# Fitting a nanobody to the aromatic surface of an I36 inhibitor

How does a binder cover exposed aromatic rings while also satisfying their hydrogen-bonding groups? That is the problem posed by this site on a Streptomyces protein of peptidase inhibitor family I36, where tyrosines and tryptophans line the strands and an adjoining loop.

The target sequence is: MGHTGRCASSHICLYYGSGESGAKFTRAYDDNSAKITLAIPDLAGYTFDSSGSGAGQAVKNNAASAEIYGSHCSMWVYYNSNYGGNIDYFGDSSYGQLWYTYNQNASLKAGCP

The starting nanobody is: EVQLQESGGGLVQAGGSLRLSCAASGSTLSNYGVGWYRQAPGKQREVVAVIFPDGDTRYVDSVKGRFTISRDNAKNTVYLQMNSLKPEDTAVYYCNVYSVTDVDLVEWGKGTLVTVSS

Modelled complex:
Amino acid sequence: MGHTGRCASSHICLYYGSGESGAKFTRAYDDNSAKITLAIPDLAGYTFDSSGSGAGQAVKNNAASAEIYGSHCSMWVYYNSNYGGNIDYFGDSSYGQLWYTYNQNASLKAGCP
Amino acid sequence: EVQLQESGGGLVQAGGSLRLSCAASGSTLSNYGVGWYRQAPGKQREVVAVIFPDGDTRYVDSVKGRFTISRDNAKNTVYLQMNSLKPEDTAVYYCNVYSVTDVDLVEWGKGTLVTVSS
């Protein structure tokens, strides 16, 4: 059965738990620009800052699922810092498990190119 | 640019099977990640299965063992074989392609409806 998300419009979310569960990390991107407007070359130094399992823990290499909420917008989650390695892709208001980057999520980009 | 056409949706009884196809034109799929997503009424679009450029595949837990994504590079087509279908699999299924190297290269299909009756 489908999931209704916990991510605000024009935001991305990384979740500590599988199934978009637990504490989240969220950032806005600019859905009015036809290009990448959110770029985090290293998730080091960020924490899951909502309530729930994993709250206060580091985001880097510690997320299990992800979500983007925005039509025609995309997020790429990377295995390595500086946008390297394998990726998990999310777009067009979608959500799912981090597969290649499960607990290896190190950088990300998002926007509406 | 890449153009996508899904086919293979329809009405099927629980326990049945369907094979969805996503045919691409304008560029080869071998350089892209290709995913199947589904959207049930009133829900967000869920990532169901992905086949990566290296041929690796991944599935959401609810379809593991039942669904198989595959790629036929000669036909420039990606398939989703859906077995042991359940009513909760009812949704519009979309294929999506994205470049692993060029963030400007993303394309979605128009969707194909799968209805699973009990």

All structures and outcomes here are model predictions, not experimental findings. Residues are numbered sequentially along each chain, without an antibody scheme, and belong to the nanobody unless marked as the target's. Each mutant is compared with the parent sequence, the best design up to that point.

## The CDR3 and CDR2 aromatics

What does Y98F do in CDR3? It is predicted to be deleterious. Y98 rests against target I87 and Y89, whereas the mutant cannot be placed reliably. Only a hydroxyl is removed, and it has no evident bond to the target, so the contacts leave this unexplained.

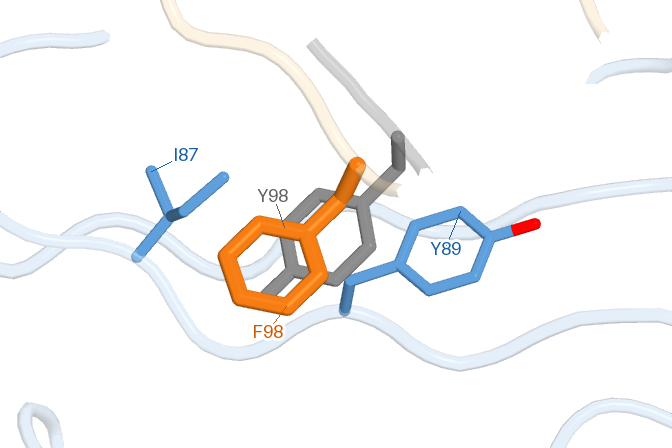
Y98F overlaid on the parent pose, with the old side chain gray, the new one orange, and target I87 and Y89 blue. Each close-up shows one of several predicted models, with close polar atoms joined by dashes; the discussion ignores those that don't recur across predictions.

How do F52Y and R58S fare together in CDR2? They underperform in silico. F52 touches target Y100, and R58 lies along target W99 and Y100. Serine may be too short to cover those rings, but the mutant's position is uncertain and neither mutation can be singled out.

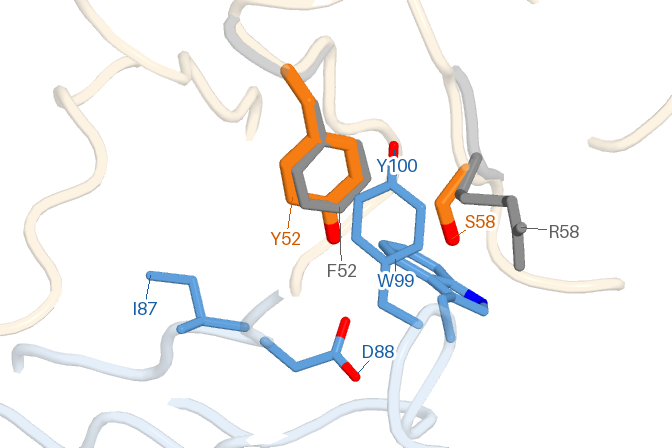
F52Y and R58S overlaid on the parent pose near target W99 and Y100.

What follows from Y98S with V100I? The pair is expected to reduce affinity. Y98 covers target I87 and Y89, with V100 also on I87. No dependable complex emerges, perhaps because a slightly larger residue at 100 cannot make up for a missing ring.

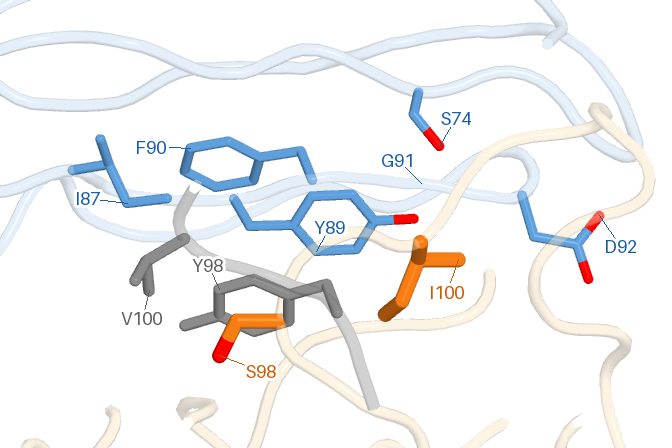
Y98S and V100I overlaid on the parent pose near target I87 and Y89.

What about F52Q? It is far superior by the score and becomes the parent sequence. Glutamine leans on target Y100 just as phenylalanine does, so the contacts do not explain the gain. A flexible amide may suit a spot near polar target N86 and D88.

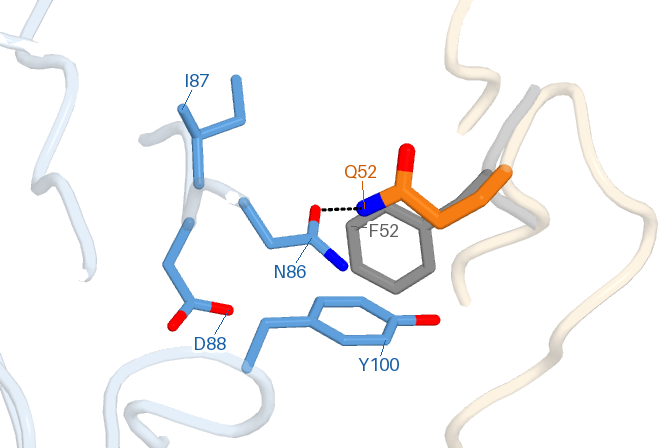
F52Q beside target N86, I87, D88 and Y100.

## CDR3 along the target's strands

How does V106Q, late in CDR3, compare? It is predicted to destabilize the complex. Valine sits against target W76 and Y89, while glutamine trades that packing for a hydrogen bond to Y89. The bond apparently does not repay the lost nonpolar contact.

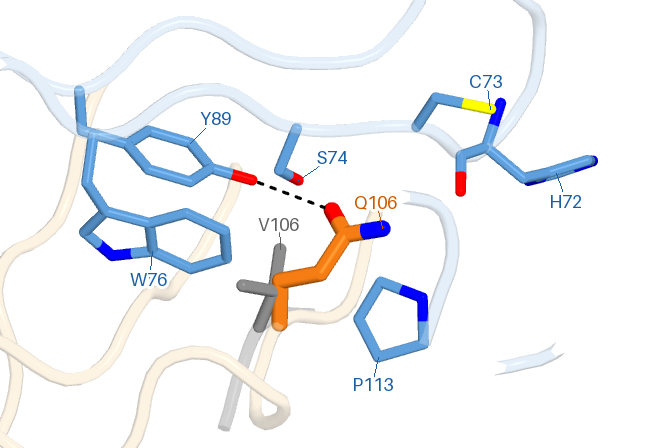
V106Q near target S74, W76 and Y89.

What happens with S99T and V100T? This mutant outperforms in silico, and both mutations are carried forward. S99 only grazes target W76 and I87, and V100 rests on I87. Now the backbone of T99 hydrogen-bonds to target W76, and that of T100 to target W76 and Y78. T101 also bonds to target Y78 and K109, and D104 forms a salt bridge with target K35, although V103 leaves target I36. The two threonines, branched and polar, may together favor a loop shape that exposes its backbone to the rings' polar groups.

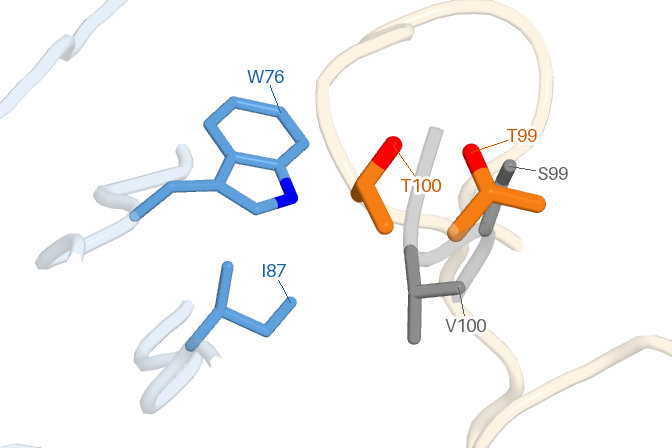
S99T and V100T beside target W76 and I87.

Where do T99S and T101V lead? The mutant is inferior by the score. Valine lacks the hydroxyl of T101, and the bonds to target Y78 and K109 disappear. So do the backbone bonds at 99 and 100 and the D104 salt bridge, as T100 settles on target I87 and V103 returns to target I36. Either mutation could be shifting the loop back.

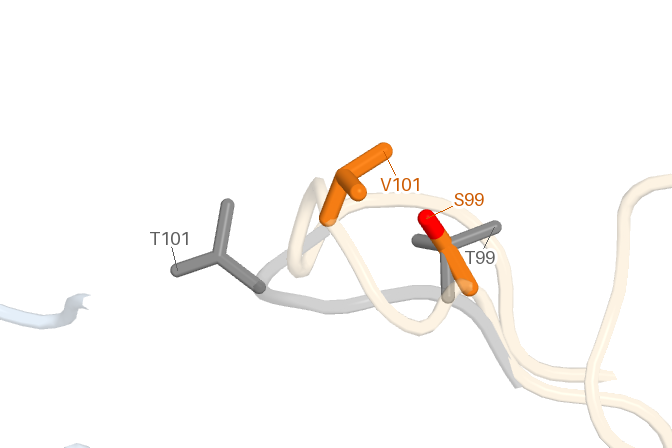
T99S and T101V with the parent overlaid on the mutant pose, and no target residue close enough to be drawn.

What is the effect of Y98F with T99N? It is predicted to be strongly deleterious. F98 keeps tyrosine's packing on target I87 and Y89, but N99 merely brushes target W76 and I87. The hydrogen bonds from positions 99 to 101 to target W76 and Y78 vanish, and new packing, including V50 on target Y100, does not compensate. The lost network is a plausible cause, though Y98F also fares poorly alone in the starting design.

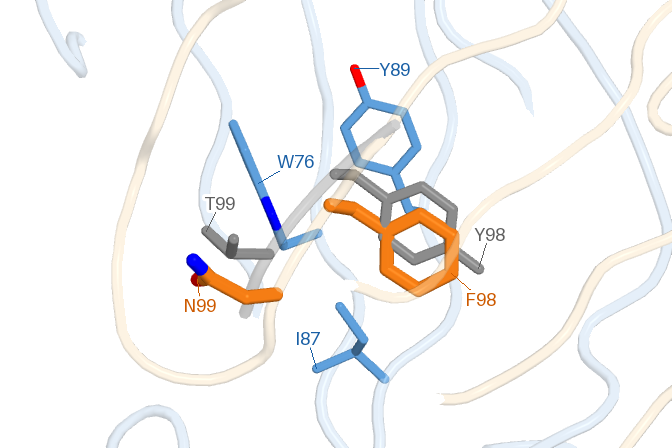
Y98F and T99N near target W76, I87 and Y89.

## CDR2 and the neighboring loops

Does R58K make a difference? It is predicted to be neutral and is not adopted. Lysine lies on target W99 and Y100 as arginine does, but drops the hydrogen bond to the W99 backbone, suggesting that bond is dispensable. Elsewhere, T100 gains contact with target I87 and T101 loses target K109.

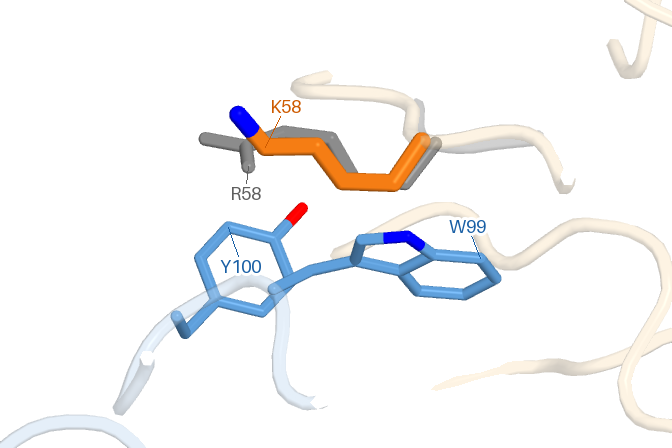
R58K against target W99 and Y100.

How do Q52A and V106L perform? They are expected to reduce affinity sharply. Q52 contacts target Y100 and V106 contacts target W76 and Y89, but the mutant has no trustworthy placement. Alanine may be too short, leucine too bulky, or both.

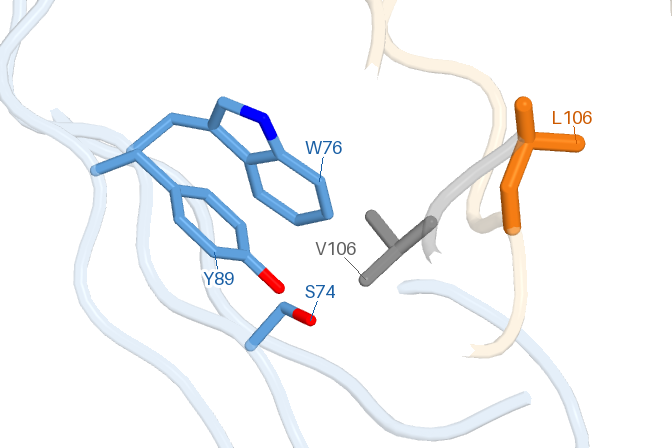
V106L near target S74, W76 and Y89.

What comes of T99S with T100D? The mutant underperforms badly in silico. Both threonines bond to target W76 through their backbones, and T100 also reaches target Y78. Without them the binding mode is unresolved. A changed loop shape or a charge beside the rings could be responsible.

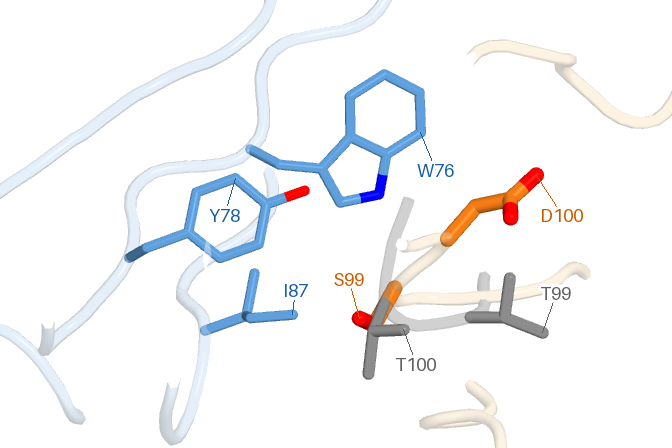
T99S and T100D near target W76, Y78 and I87.

What if G33N, in CDR1, accompanies R58K? The combination is predicted to be beneficial and becomes the parent sequence. G33 has no lasting target contact, while N33 lightly touches target I87, and Q52 gains a hydrogen bond to target N86. K58 again keeps the ring packing without arginine's bond. Since R58K alone is neutral, G33N probably supplies the gain, perhaps by positioning Q52.

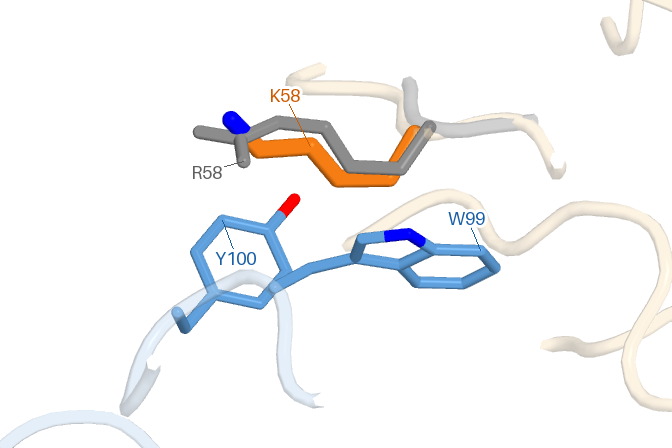
R58K beside target W99 and Y100.

## The margins of CDR2 and CDR3

What do Y59G in CDR2 and N96Y in CDR3 bring? They are predicted to destabilize the complex severely. Y59 only skims target W99 and N96 target Y89, yet the mutant finds no convincing pose. Such light contacts explain little. Glycine may loosen the nanobody's strand, or tyrosine may crowd the interface.

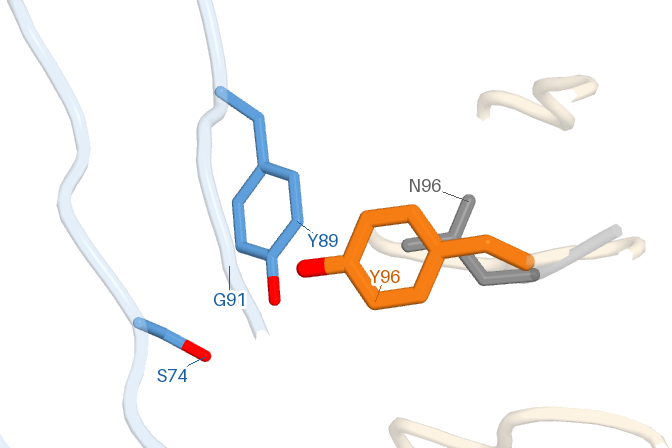
N96Y overlaid on the parent pose near target S74, Y89 and G91.

And D56Y with N96H? This mutant is far inferior by the score. D56 both packs against and hydrogen-bonds to target Y100, while N96 is marginal to target Y89. Each is replaced by a ring that may not fit, but the uncertain pose prevents assigning a cause.

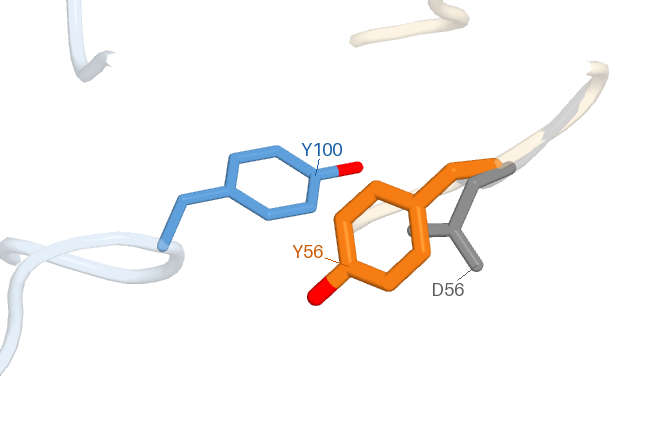
D56Y overlaid on the parent pose beside target Y100.

How does the nanobody take T101P and V106I? A large drop in affinity is expected. T101 bonds to target Y78 and V106 lies on target W76 and Y89, but the mutant cannot be positioned with confidence. Proline removes a hydroxyl and constrains the backbone, while isoleucine adds bulk, and either could disturb CDR3.

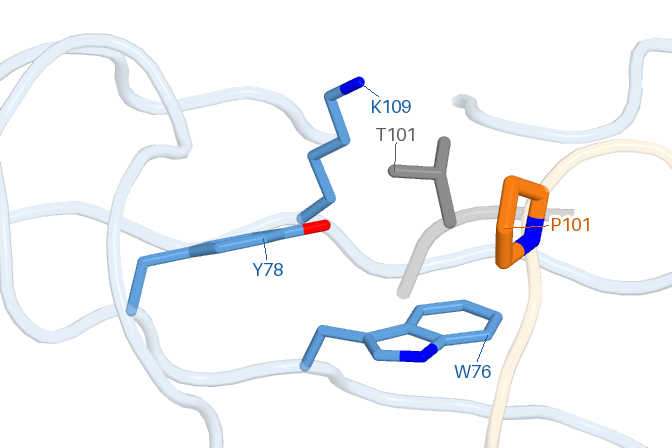
T101P overlaid on the parent pose near target W76, Y78 and K109.

What does D56Q change? It performs about equally in silico, so D56 stays. Glutamine keeps the packing on target Y100 but gives up the hydrogen bond, suggesting that neither this bond nor the negative charge is essential.

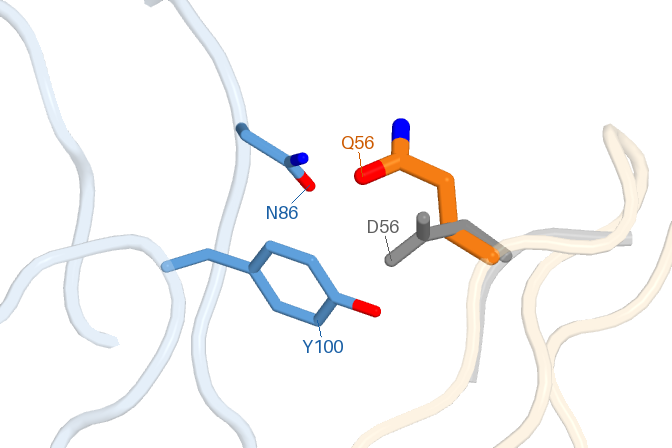
D56Q near target N86 and Y100.

How does V106T fare? It is predicted to be highly deleterious. Valine packs against target W76 and Y89, whereas threonine retains only a glancing contact with Y89, and V103 loses target C112. The two side chains have similar shapes, so polarity is the likely problem, as with glutamine.

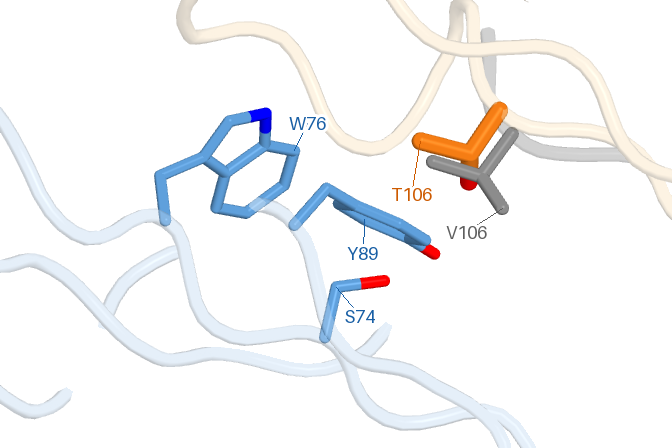
V106T near target S74, W76 and Y89.

## What this target wants

The best design carries G33N, F52Q, R58K, S99T and V100T. It far outperforms the start in silico, and its interface is predicted with confidence.

Its sequence is: EVQLQESGGGLVQAGGSLRLSCAASGSTLSNYNVGWYRQAPGKQREVVAVIQPDGDTKYVDSVKGRFTISRDNAKNTVYLQMNSLKPEDTAVYYCNVYTTTDVDLVEWGKGTLVTVSS

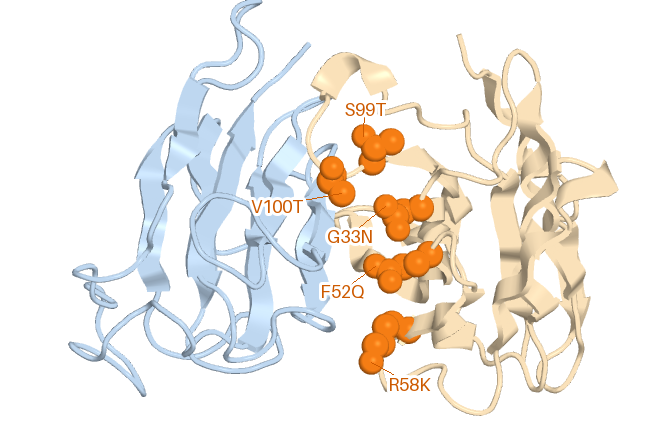
The final complex, with the target pale blue, the nanobody pale orange, and side chains that differ from the start as orange spheres.

The predictions keep a framework anchor that no mutant tests. R45 and V47 pair backbones with target S93 and Y95, R45 forms a salt bridge with target D92, Q44 bonds to target E67, and W108 rests on target G91 and D92.

In CDR3, they favor tyrosine at 98 over target I87 and Y89, and small, nonpolar valine at 106 against target W76 and Y89. Threonines at 99 to 101 accompany the hydrogen bonds to target W76 and Y78, with D104 meeting target K35.

Around target N86, W99 and Y100, they favor glutamine at 52, apparently helped by asparagine at 33. Arginine or lysine serves at 58, and aspartate or glutamine at 56.

The predictions argue against polar residues at 106 and against replacing Y98. Disturbing the threonine run, enlarging 106 and placing rings at 96 also look unfavorable, although that evidence comes only from paired mutations.